# Designing a minibinder for an Actinoplanes STAS domain

The target is a STAS domain-containing protein from Actinoplanes, possibly just one domain of it.

Target sequence: MDQEHFTISSQPCRLNPDGIRECLILLTGEVDLAARDELRDTLLAVIDRERPDQLVVDLAEVTFLDSEAIGALLDGYLATLITRTVFQLTNANTMIRRVLQILDLQELLCPGS

Starting binder: SSDIIAKLRGARSPRDLLRFAREYFKDYFKSGGDPSSEEVKEFIKFVRELFRDLISDKFKELLKLQ

Modelled complex:
């Protein structure tokens, strides 16, 4: 019934104390097929428009993540390889961490490569 | 390089795909490669399809364990 099971919010990019330009994207809710295209497009637009040194996707308010949403995150990751942007997922809860671990993607939770 | 492409085709996990993709771009840029080239676009498409297949297979396995 609810029209929005998720939100995707890009924050203004900022210069960290270490001189690194960092962009932050906040995800909330159930991030699945319904969110896939918007998530992919938001990631790619931020990477292309801002050309940051680091892109952080904050998962603190994410309650569900499926294979479609993970695919969109990986599309973003691949784009960061082209721009040489450090890609990081952060603040995943226990269930989301388990999903990433089972998919052998837990390294995305670590800062940088 | 054809060596990295062979590694990608044989990858059995998303982690390995990430590692081989990073190796490809490290070598590509070290050699002065153009990030906007058709080669890069085709490589990204290829890797994306491999990710999709591997993630879908692993996710189905995860659901079977439920």
């Amino acid at each position: 019934m609810d029209q929005e099971h998720f939100t995707i919010s890009s924050q203004p990019c900022r210069l960290n104390p270490d001189g690194i330009r960092e962009c932050l994207i906040l995800l909330t809710g159930e991030v699945d097929l319904a969110a896939r295209d918007e998530l992919r497009d938001t990631l790619l637009a931020v990477i292309d428009r801002e050309r940051p040194d680091q892109l952080v996707v904050d998962l603190a308010e994410v309650t569900f993540l499926d294979s479609e949403a993970i695919g969109a995150l990986l599309d973003g990751y691949l784009a960061t390889l082209i721009t040489r942007t450090v890609f990081q997922l952060t603040n995943a809860n226990t269930m989301i961490r388990r999903v990433l671990q089972i998919l052998d993607l837990q390294e995305l939770l670590c800062p940088g490569s | 390089s054809s060596d990295i492409i062979a590694k990608l085709r044989g990858a059995r996990s998303p982690r390995d795909l990430l590692r081989f993709a990073r190796e490809y771009f490290k070598d590509y840029f070290k050699s002065g490669g153009d990030p906007s080239s058709e080669e890069v676009k085709e490589f990204i498409k290829f890797v994306r399809e491999l990710f999709r297949d591997l993630i879908s297979d692993k996710f189905k396995e995860l659901l079977k364990l439920q």

Every structure and binding effect here is predicted by computation; none is measured.

## The binder's second helix

The first candidate carries Phe29His. The binder's Phe29, in its second helix, rests against the target's Ile82 and Arg84. Will histidine let it engage the target more strongly?

Result: Yes, more strongly, the prediction says. His29 keeps both contacts and hydrogen-bonds to Arg84 and the backbone of Leu81 and Ile82, while the binder's Val40 loses Ile82. A polar ring may suit this partly polar edge. This candidate becomes the template, the design on which further substitutions are made.

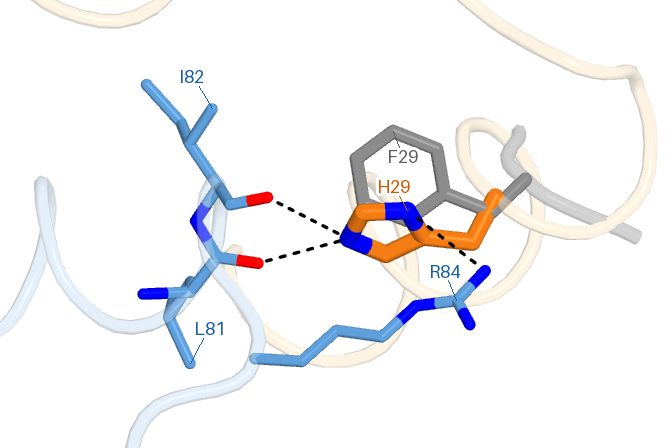
Phe29His beside Leu81, Ile82 and Arg84, with the old side chain gray, the new one orange and target residues blue. Here and below, any dashes link polar atoms that lie close in one sampled model; the description keeps to bonds found in a majority of the models.

On the same helix, Leu18 touches the target's Tyr77, Leu105 and Glu107. What would you expect Leu18Met to do to binding, if anything?

Result: Probably strengthen it. Met18 keeps those partners and also reaches Leu108, perhaps because an unbranched, flexible chain fits better among them. This becomes the template.

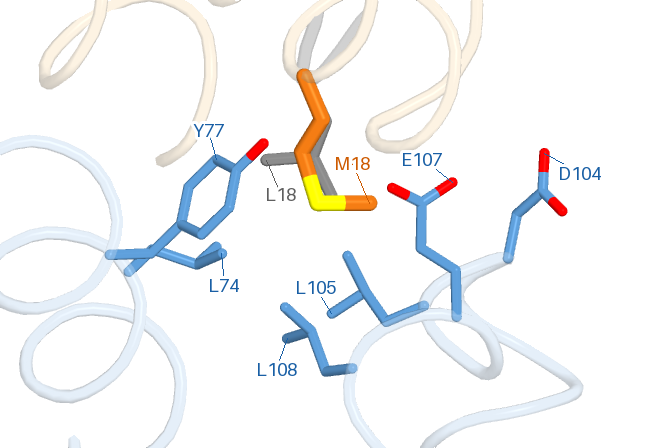
Leu18Met near target Tyr77, Leu105, Glu107 and Leu108.

## The hydrophobic face and the binder's tail

Ile55, in the binder's third helix, lies against the target's Ser67, Leu74 and Leu103. Is it true that Ile55Tyr would leave binding unaffected?

Result: No, predicted binding drops sharply. Tyr55 keeps both leucines but loses Ser67. The space may be too tight for a large ring with a polar tip.

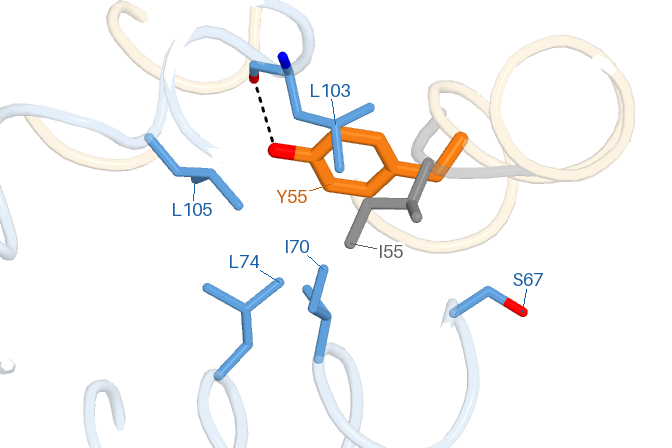
Ile55Tyr near target Ser67, Leu74 and Leu103.

The template's Met18 sits among the target's Tyr77, Leu105, Glu107 and Leu108, while Ala21, a turn along, grazes Leu78 and Leu81. Will Met18Phe with Ala21Trp give a stronger hold?

Result: No, a far weaker one is predicted, and the binder has no reliable placement on the target. The two rings may overcrowd the interface, though neither can be blamed individually.

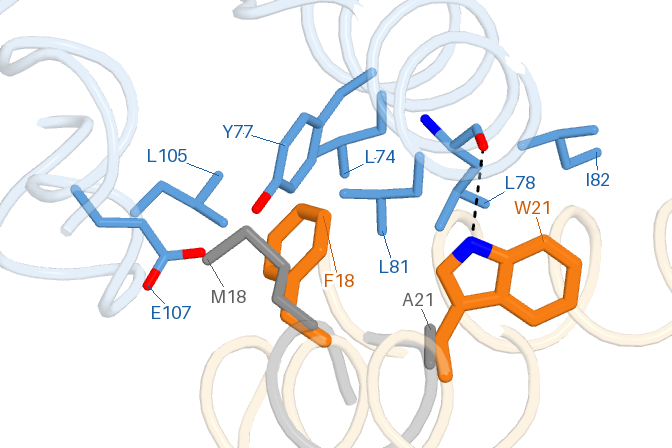
Met18Phe and Ala21Trp with target Tyr77, Leu78, Leu81 and Leu105.

Gln66, the binder's last residue, makes no lasting contact with the target. What might Gln66Gly do to binding?

Result: Probably nothing. Gly66 finds no partner either, as befits a loose tail. The binder's Ile55 picks up Ile70 and its Leu62 picks up Val99, without evident benefit. The template keeps glutamine.

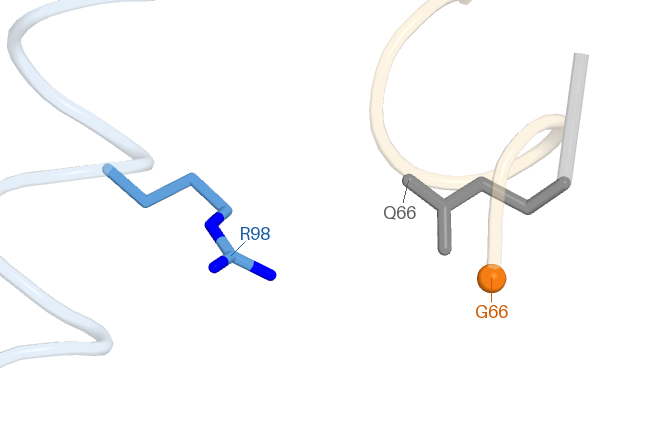
Gln66Gly with target Arg98.

The next candidate pairs Ala21Glu with Ile55Leu. The binder's Ala21 only brushes the target's Leu78 and Leu81, and Ile55 meets Ser67, Leu74 and Leu103. Would binding be unaffected?

Result: No, computed binding falls steeply. Glu21 merely skims Tyr77, Leu78 and Leu81, and Leu55 retains only Leu103. The binder's Arg22 and Arg48 also stop packing against Leu81 and Asp75, respectively. A charge beside leucines, the altered branching at 55, or both could be responsible.

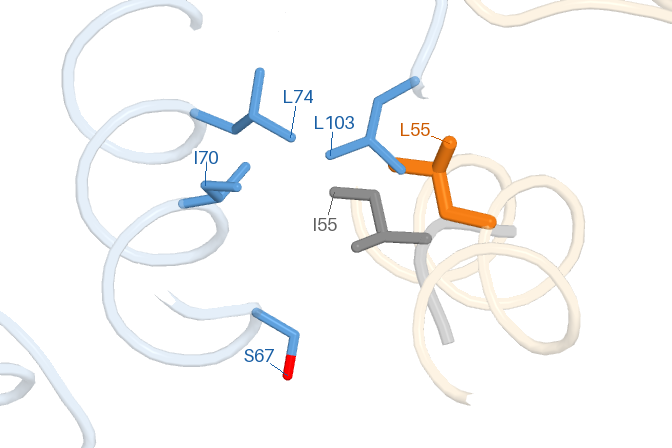
Ile55Leu near target Ser67, Leu74 and Leu103.

## The second helix and the loop beyond it

Pro35, in the loop between the binder's second and third helices, just reaches the target's Ile82. Will Pro35Leu make the binder engage more strongly?

Result: No, much less strongly in the model. Leu35 touches the target's Ile47, Asp48, Ala79, Ile82 and Thr83, but the binder sits differently. Its Met18 trades Leu105, Glu107 and Leu108 for Leu74, Phe51 gains Ile70, and Arg15 forms a backbone hydrogen bond with Asp104. The new contacts seem to come at the expense of a better overall fit.

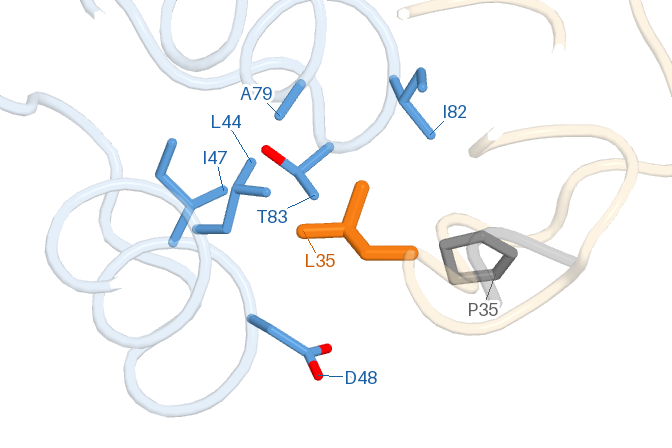
Pro35Leu near target Ile47, Asp48, Ala79, Ile82 and Thr83, with the old binder laid onto the new pose.

The binder's Arg22 hydrogen-bonds to the target's Tyr77, leans on Leu81 and forms a salt bridge with Glu107. What do you expect from Arg22Met?

Result: Probably weaker binding. Met22 keeps only Leu81, having no charged tip for the other two. The binder's Arg15 also loses a salt bridge to Asp104, and Met18 loses Leu105 and Glu107, suggesting that Arg22 steadies this whole region.

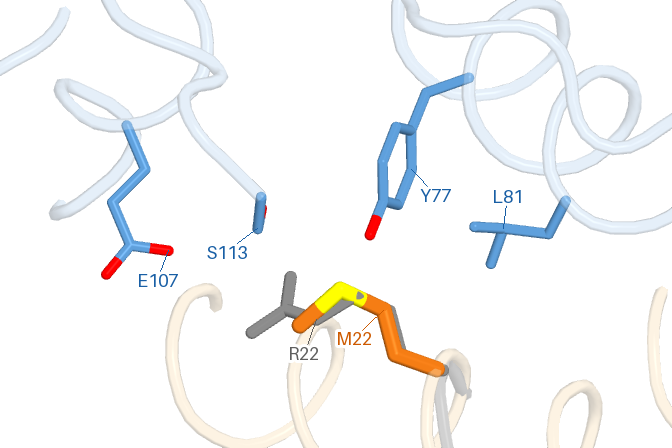
Arg22Met near target Tyr77, Leu81 and Glu107.

Pro14, at the start of the binder's second helix, touches the target's Leu103 and Leu105; Ser36, in the following loop, has no steady partner. Is it true that Pro14Leu with Ser36Glu would leave binding unchanged?

Result: No, predicted binding rises. Leu14 touches the same leucines, and Glu36 stays free. The binder's Ile55 exchanges Leu103 for Ile70, and Ser13 loses a hydrogen bond to Asp104. Leucine may fill the hydrophobic patch better, but neither substitution is tested alone. Both enter the template.

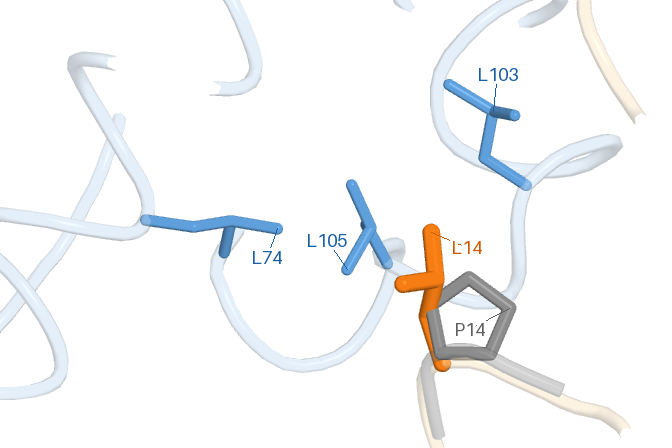
Pro14Leu near target Leu74, Leu103 and Leu105.

## Along both binding helices

Arg52, on the binder's third helix, has no stable target contact. Will Arg52His strengthen the interaction?

Result: No, it is predicted to be about as strong. His52 touches the target's Gly71 and hydrogen-bonds to Asp75, and the binder's Ile44 gains Leu78. An exposed hydrogen bond may do little more than replace one to water. Arg52 stays.

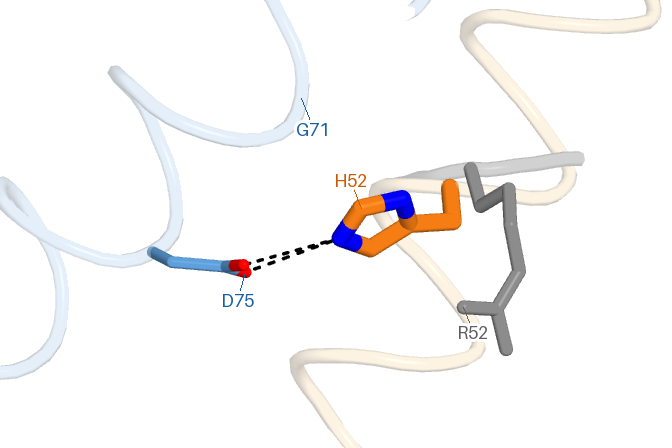
Arg52His near target Gly71 and Asp75.

One turn along, the binder's Ser56 also lacks a regular partner. What would Ser56Arg do to binding?

Result: Probably nothing. Arg56 makes no lasting contact either and presumably remains in solvent, so the template is unchanged.

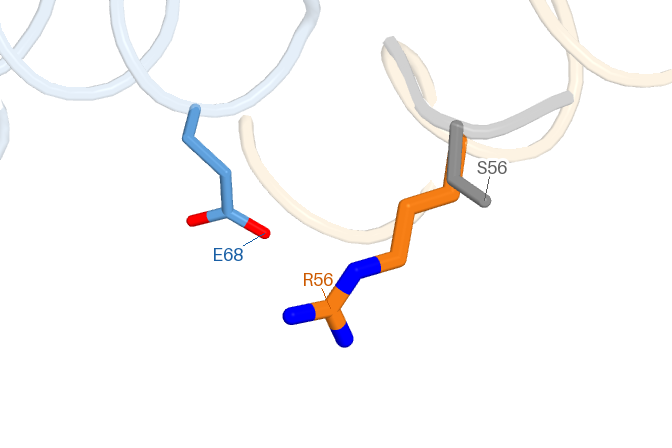
Ser56Arg with target Glu68.

The template's His29 touches the target's Ile82 and Arg84 and hydrogen-bonds to Arg84 and the backbone of Leu81 and Ile82. Would the reversal His29Phe leave binding unaffected?

Result: Yes, essentially unaffected in the prediction. Phe29 keeps the packing without the hydrogen bonds, while the binder's Val40 regains Ile82 and Ile44 gains Leu78. That extra packing may compensate, so histidine's earlier advantage appears modest or dependent on context. His29 remains.

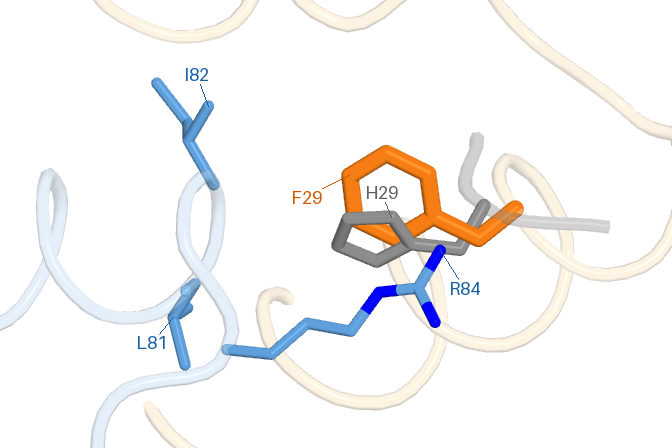
His29Phe near target Leu81, Ile82 and Arg84.

The binder's Leu14 contacts the target's Leu103 and Leu105, and Phe51, in the third helix, rests on Leu74 and Leu78. Will Leu14Ile with Phe51Tyr tighten binding?

Result: No, modelled binding is weaker. Ile14 keeps both partners. Tyr51 retains Leu74 and hydrogen-bonds to Asp75 and the backbone of Leu74 and Asp75, but loses Leu78. The binder's Met18 and Ile44 pick up Leu78, with Met18 leaving Leu105, Glu107 and Leu108. The hydroxyl may shift the packing, although Ile14 could also contribute.

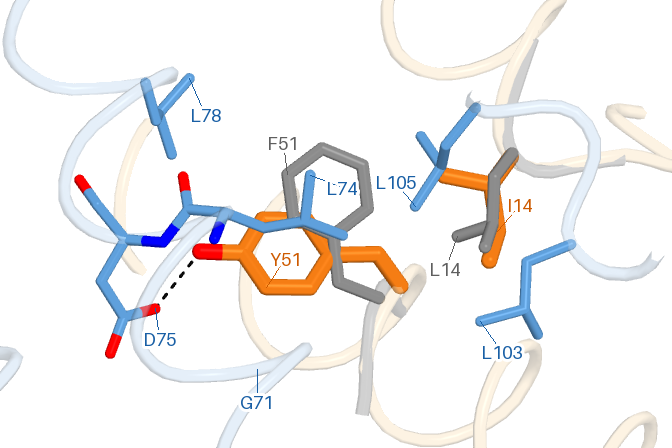
Phe51Tyr and Leu14Ile with target Leu74, Asp75, Leu78, Leu103 and Leu105.

Arg15, in the binder's second helix, lies against the target's loop residue Asp104. What effect would you expect from Arg15Lys?

Result: Probably none. Lys15 keeps the contact and the positive charge, so either residue seems to serve. The template retains arginine.

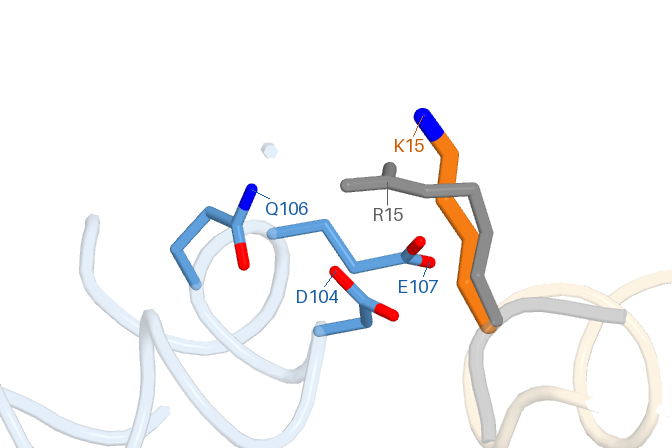
Arg15Lys near target Asp104, Gln106 and Glu107.

Neither Lys45 nor Ser56, both on the binder's third helix, holds on to the target. Is it true that Lys45Glu with Ser56Arg would make no difference?

Result: Yes, computed binding is essentially the same. Neither new side chain finds a steady partner, which probably explains why the charge changes are tolerated. Neither is kept.

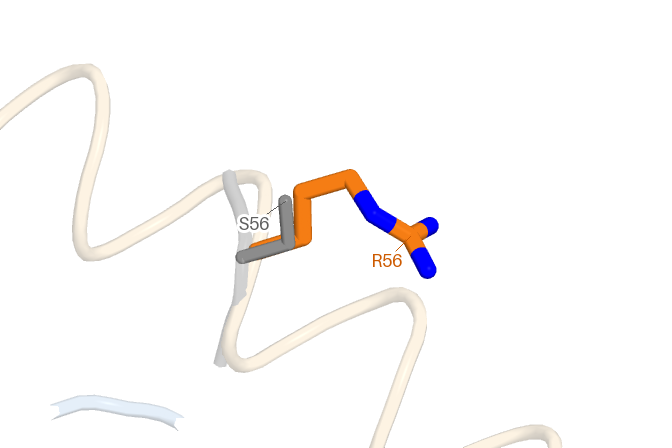
Ser56Arg, with no target residue close enough to draw.

Arg19, on the binder's second helix, has no consistent target contact. Will Arg19Lys give stronger binding?

Result: No, about the same is predicted. Lys19 preserves the charge and likewise stays unengaged. Arg19 remains.

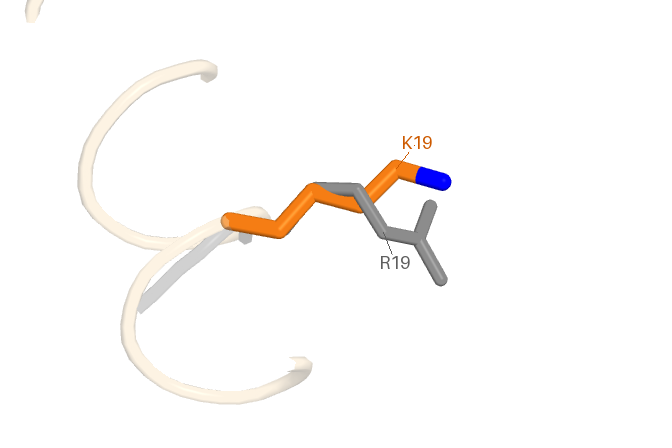
Arg19Lys, with no target residue close enough to draw.

## What the target wants from a binder

The best design carries Pro14Leu, Leu18Met, Phe29His and Ser36Glu. It is predicted to bind far better than the start, with a confidently modelled interface.

Final binder: SSDIIAKLRGARSLRDLMRFAREYFKDYHKSGGDPESEEVKEFIKFVRELFRDLISDKFKELLKLQ

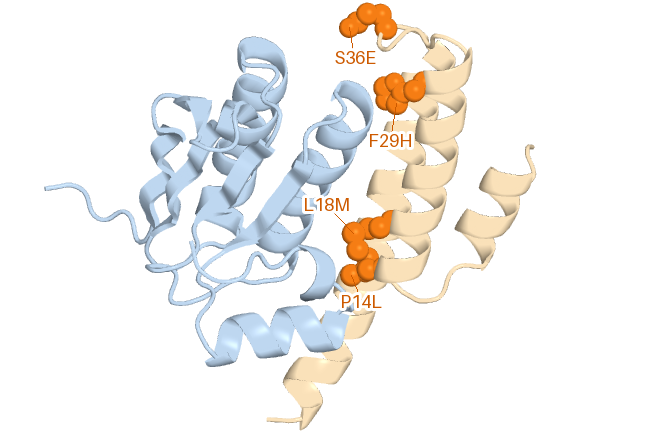
The final complex, with the target pale blue, the binder pale orange and the changed side chains as orange spheres.

The predictions favor two helices laying well-fitted hydrophobic side chains across the target's leucine-rich face. On one, they favor Leu14 against the target's Leu103 and Leu105, and flexible Met18 among Tyr77, Leu105, Glu107 and Leu108. On the other, they favor Phe51 over Leu74 and Leu78, and Ile55 against Ser67, Ile70 and Leu74. The binder's Phe25, Ile44, Val47, Lys58, Phe59 and Leu62 extend the packing but are never varied.

Around that core, the predictions favor Arg22 bridging the target's Tyr77 and Glu107, and accept arginine or lysine at 15 and histidine or phenylalanine at 29. The binder's Arg48, also untested, forms a salt bridge with Asp75, though it lies near the target's like-charged Arg40. Binder positions 19, 45, 52, 56 and 66 tolerate the substitutions tried.

The predictions argue against tyrosine at 55, leucine at 35 and methionine at 22, and against the pairs Phe18 with Trp21, Glu21 with Leu55, and Ile14 with Tyr51. Above all, they disfavor adding contacts at the cost of dislodging Met18 from its target partners.